Engineer: The target is a bacterial NUDIX hydrolase.

Target sequence: MVNLRIRVGAVCRQDDDLLLVEHEKDGRRYFLLPGGGMRQGEPAEEAVVREVYEETSIRVRTKRLISVCESLAPDQERHIVHFLYETEYVCGEPGVSQDPRVRRSLFTPISSLDRIELRPPVQHWLRERLLDGFSKDLEHLGALWV

Starting minibinder: QTIREYFEEIAKEASSLSAEDQSKALAMFAQAIVNLQDRAQNEPDVTDEELEKAFQEDAKKVFQFIEEAKAAQ

Analyst: Every structure and outcome here is computed by prediction, not measured.

Engineer: Does mutating the binder with V34M and Q37Y improve binding?

Analyst: No, predicted binding is far worse. In the binder's second helix, Val34 rests on target Met38, and Gln37 hydrogen-bonds to target Leu4's backbone. The larger replacements may not fit, as no reliable pose emerges.

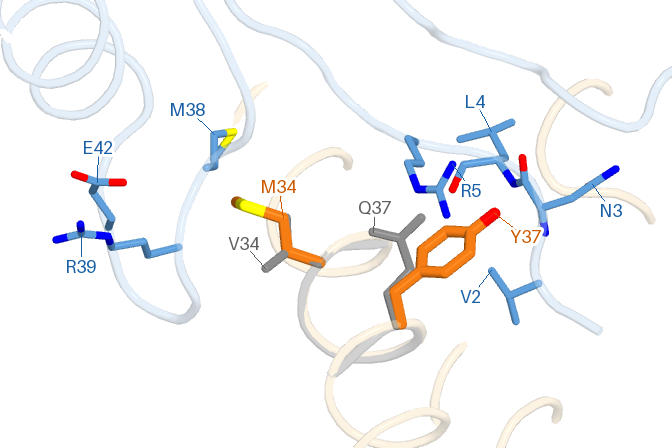
V34M and Q37Y overlaid on the earlier pose near target Leu4 and Met38, with old side chains gray, new ones orange and target residues blue. In every panel, a dashed line is a polar contact in that particular model; only those that persist from model to model count as bonds in the text.

Engineer: Do R4Y and Q31K gain or lose affinity against the incumbent, still the starting design?

Analyst: They lose much predicted affinity, leaving the pose uncertain. First-helix Arg4 forms a salt bridge with target Glu70, which tyrosine cannot. Second-helix Gln31 hydrogen-bonds to the backbone of target Gly41 and Glu42. Either mutation could be responsible.

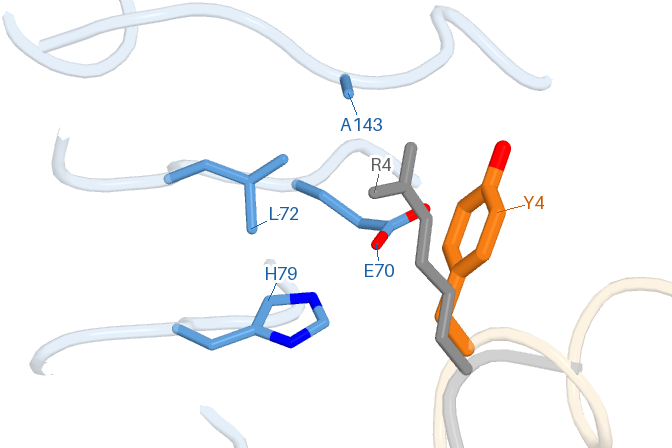
R4Y overlaid on the earlier pose near target Glu70 and His79.

Engineer: How do F7Q and V34A affect the favourability of binding?

Analyst: It falls steeply in the prediction, with no dependable pose. Binder Phe7 covers target Val68 and Val81. Making it polar while shortening Val34 probably sacrifices hydrophobic contact on both helices.

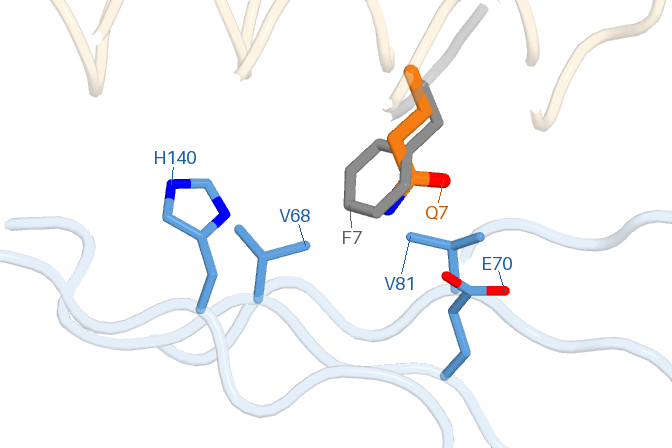
F7Q near target Val68, Glu70 and Val81.

Engineer: Would S15R lose its grip?

Analyst: No, its predicted grip tightens, making it the incumbent. Neither serine nor arginine at this first-helix position touches the target consistently, and binder Leu26 loses contact with target Leu65, so the contacts don't explain the gain.

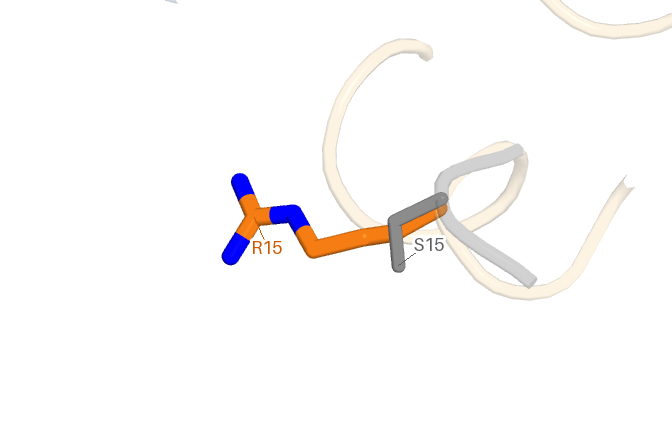
S15R, with no target residue close enough to draw.

Engineer: Do A30I and L36F weaken or strengthen the grip?

Analyst: They weaken it greatly in the model, and no convincing pose remains. Binder Ala30 nestles against target Ile6, Met38 and Phe83, where branched isoleucine may be too bulky. However, binder Leu36, which touches target Met1, changes too.

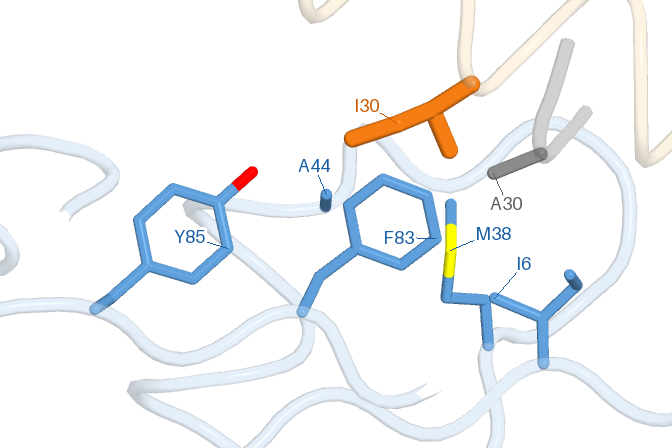
A30I near target Ile6, Met38 and Phe83.

Engineer: Do F7Y and Q37M improve binding?

Analyst: No, computed binding is much worse. Binder Tyr7 keeps target Val68 and hydrogen-bonds to target His140, but gives up phenylalanine's contacts with target Glu70 and Val81. Binder Met37 touches target Leu4 but cannot replace glutamine's backbone hydrogen bond. The new bond apparently doesn't repay these losses.

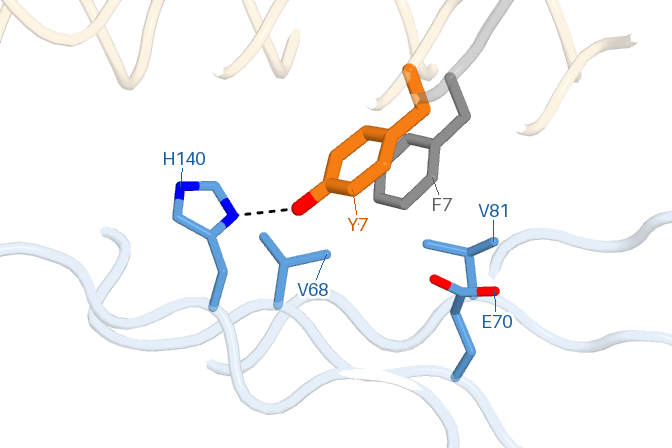
F7Y near target Val68, Val81 and His140.

Engineer: Do F7R and V34H gain or lose affinity?

Analyst: Predicted affinity drops sharply, without a trustworthy pose. Binder Phe7 sits on target valines and binder Val34 on target Met38, greasy surfaces that probably suit charged or polar groups poorly.

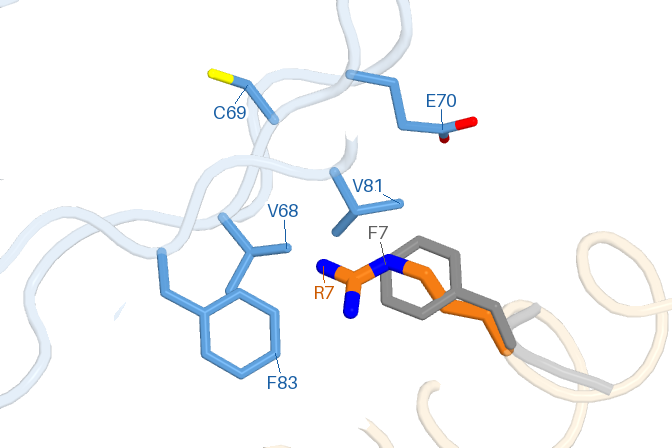
F7R overlaid on the earlier pose near target Val68, Glu70 and Val81.

Engineer: How do S23R and A27V affect the favourability of binding?

Analyst: It rises in the prediction, and this mutant becomes the incumbent. In the second helix, Ser23 contacts only target Leu65. Arg23 also reaches target Arg64 and Leu138 and hydrogen-bonds to Leu65's backbone, plausibly outweighing repulsion from Arg64. Binder Val27 grazes target Phe83, as alanine does, and also Tyr85. Their contributions aren't separated.

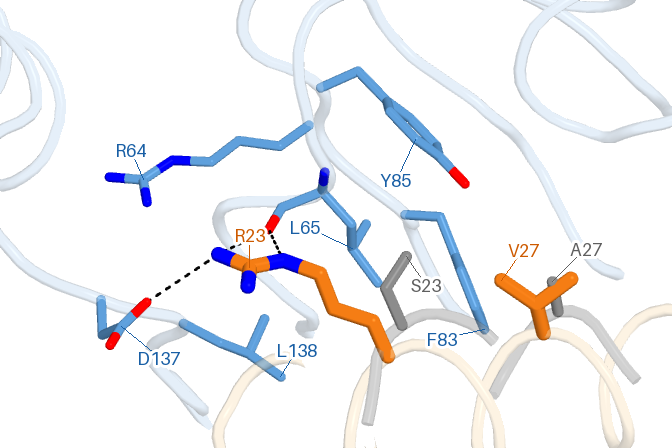
S23R and A27V near target Arg64, Leu65, Phe83 and Leu138.

Engineer: Would R23G with V34P lose its grip?

Analyst: Yes, the modelled grip loosens greatly. Binder Gly23 loses arginine's hydrogen bond and most of its packing, while Pro34 only brushes target Met38, Arg39 and Gln40, where valine sits snugly. Glycine and proline also tend to destabilize helices.

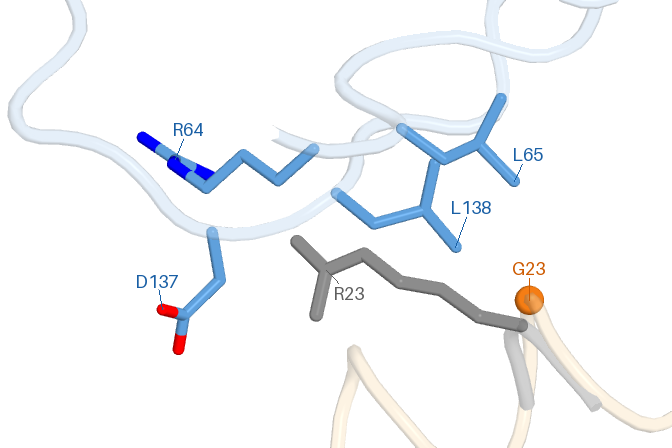
R23G near target Arg64, Leu65 and Leu138.

Engineer: Do I3V and I33V weaken or strengthen the grip?

Analyst: They strengthen the predicted grip and are kept. Binder Val3 retains target Leu4 but lets go of Met1, while binder Val33 meets target Leu4 and Ile6 just as isoleucine does. Slimmer side chains may seat better, though no new contact explains the gain.

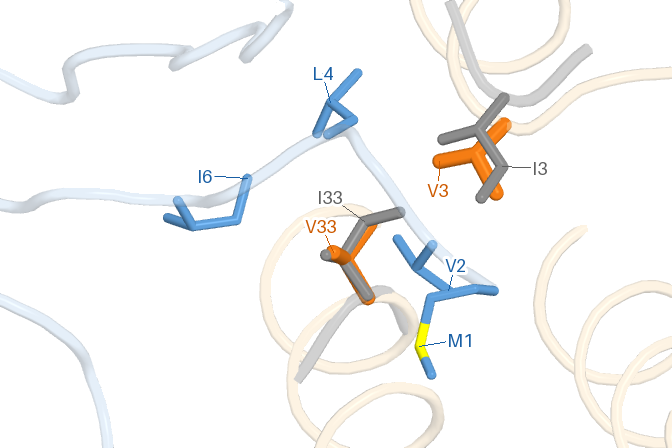
I3V and I33V near target Met1, Leu4 and Ile6.

Engineer: Do F29W and Q37N improve binding?

Analyst: Yes, predicted binding improves, giving a new incumbent. Second-helix Phe29 hardly reaches target Ile6, whereas tryptophan's larger ring system spans target Leu4, Ile6, Val81 and Phe83. Binder Asn37 loses contact with target Val2 but preserves the hydrogen bond to Leu4's backbone. Filling that hydrophobic patch is a plausible cause, although neither mutation is tested alone.

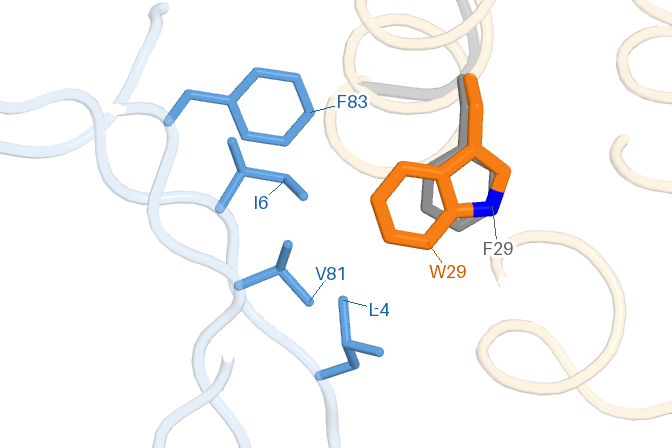
F29W near target Leu4, Ile6, Val81 and Phe83.

Engineer: Does Q31K alone gain or lose affinity?

Analyst: It loses a great deal of predicted affinity, and the pose becomes unreliable. Binder Gln31 now only skims target Met38, Glu42 and Pro43, so its contacts don't explain this sensitivity. A nearby glutamate is evidently no guarantee that lysine will help.

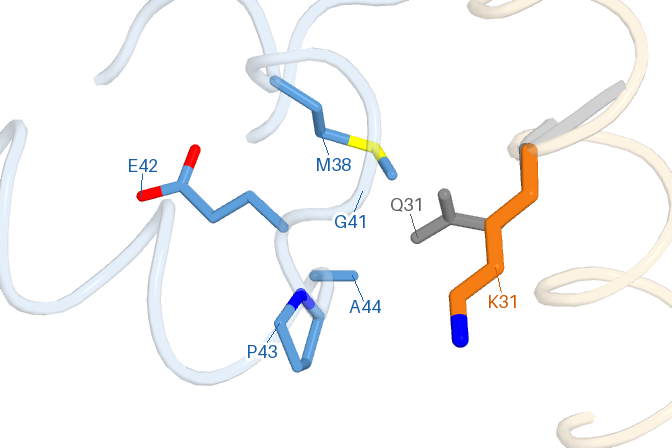
Q31K overlaid on the earlier pose near target Met38, Glu42 and Pro43.

Engineer: How do A11I and A19S affect the favourability of binding?

Analyst: It is essentially unaffected in the prediction, so the incumbent stays. First-helix Ile11 leans on target His140, which alanine scarcely touches. Second-helix Ser19 keeps alanine's contact with target Asp137 and adds a hydrogen bond, perhaps merely replacing one to water.

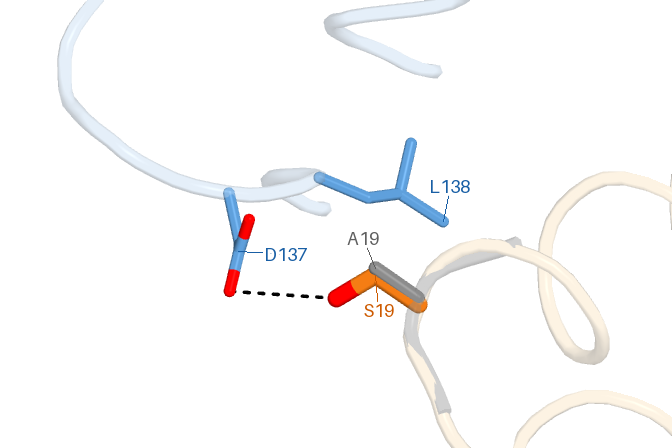
A19S near target Asp137 and Leu138.

Engineer: Would A19S with Q31N lose its grip?

Analyst: Yes, the expected grip is far looser. Binder Ser19 again bonds to target Asp137, while the shorter Asn31 grazes target Met38 and Glu42 but no longer Pro43. Since Ser19 is tolerated in the previous mutant, suspicion falls on Asn31, though so small a contact change explains little.

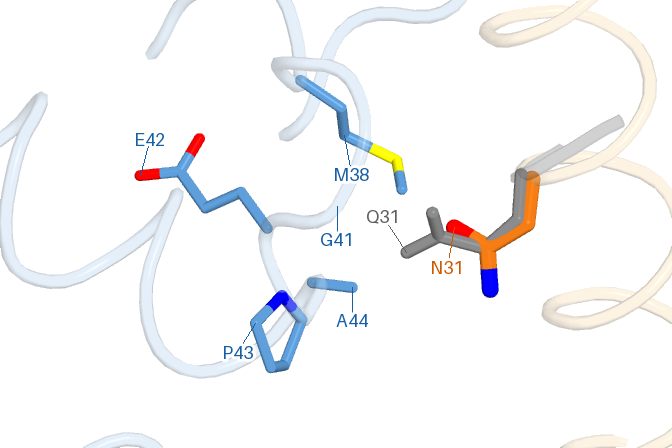
Q31N near target Met38, Glu42 and Pro43.

Engineer: Do L26M and V27I weaken or strengthen the grip?

Analyst: They weaken it in the model. Binder Leu26 lies against target Phe83 and His140, but methionine keeps only His140. Binder Ile27 retains target Phe83 and adds Ala44, while binder Val3 slips off target Leu4. The lost hydrophobic packing may outweigh the addition.

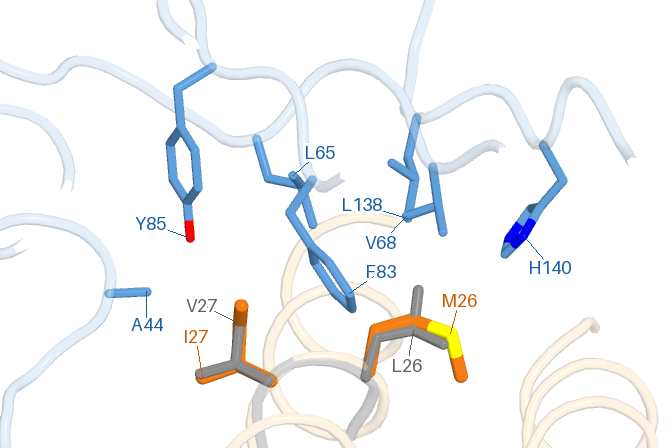
L26M and V27I near target Ala44, Phe83 and His140.

Engineer: Does A11I alone improve binding?

Analyst: No, it is predicted to be roughly neutral. Binder Ile11 gains target His140, but binder Val3 and Val27 lose target Leu4 and Phe83 respectively, possibly cancelling any benefit.

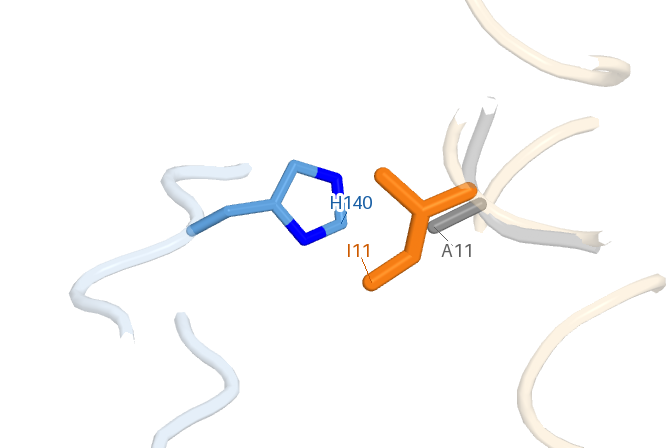
A11I near target His140.

Engineer: Does A11I with D38N gain or lose affinity?

Analyst: Neither; predicted affinity is about the same. Ile11 makes the same trade. Binder Asn38 keeps aspartate's contact with target Gln40 and adds a hydrogen bond, but binder Asn35 loses its own bond to Gln40, suggesting a simple exchange.

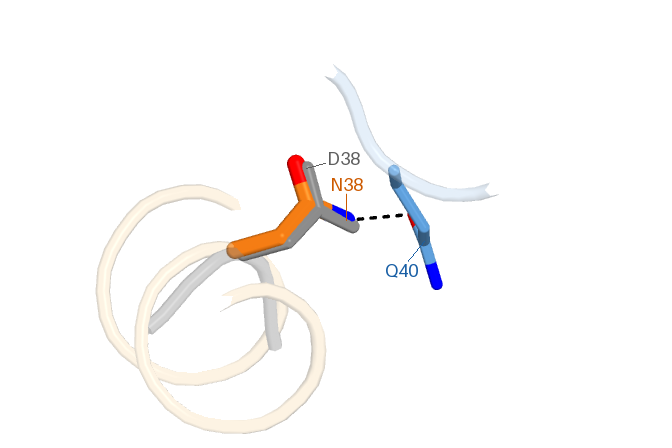
D38N near target Gln40.

Engineer: How do A11I and Q64E affect the favourability of binding?

Analyst: The prediction hardly moves, so neither is kept. Binder Ile11 again meets target His140 while binder Val27 loses target Phe83. Position 64, in the binder's third helix, has no lasting target contact as either glutamine or glutamate.

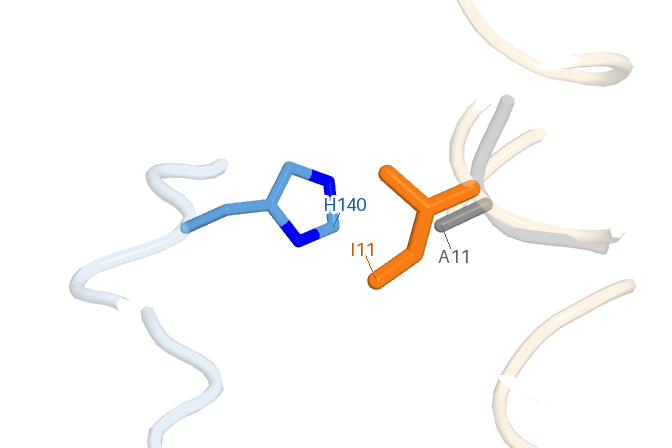
A11I near target His140 in the mutant that also carries Q64E.

Engineer: Which design is best overall?

Analyst: The one carrying I3V, S15R, S23R, A27V, F29W, I33V and Q37N. Its predicted binding is far better than the starting design's, with a confidently modelled interface.

Final sequence: QTVREYFEEIAKEARSLSAEDQRKALVMWAQAVVNLNDRAQNEPDVTDEELEKAFQEDAKKVFQFIEEAKAAQ

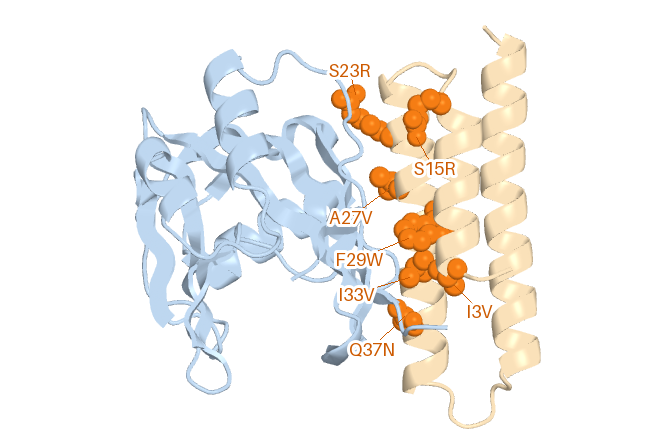
The final complex, with the target pale blue, the binder pale orange and side chains that differ from the start as orange spheres.

Engineer: What does this target want from a binder?

Analyst: The predictions favor hydrophobic coverage of the target's strands at Leu4, Ile6, Val81 and Phe83. The binder supplies it with aromatic Phe7 and Trp29, aliphatic Leu26, small Ala30, and compact valines at 3, 27, 33 and 34.

Around that patch, they favor polar anchors: binder Arg4 paired with target Glu70, binder Arg23 bonding to target Leu65's backbone and pairing with Asp137, and an amide at binder position 37 bonding to target Leu4's backbone. Binder Gln31 and Arg15 are also favored, for reasons the contacts leave unclear.

They disfavor lysine and probably asparagine at binder position 31. Polar replacements for Phe7, extra bulk at 30, helix breakers at 23 and 34, and the other Val34 substitutions also look risky, though all come from paired mutations. Extra contacts from binder positions 11, 19 and 38 bring no clear predicted gain.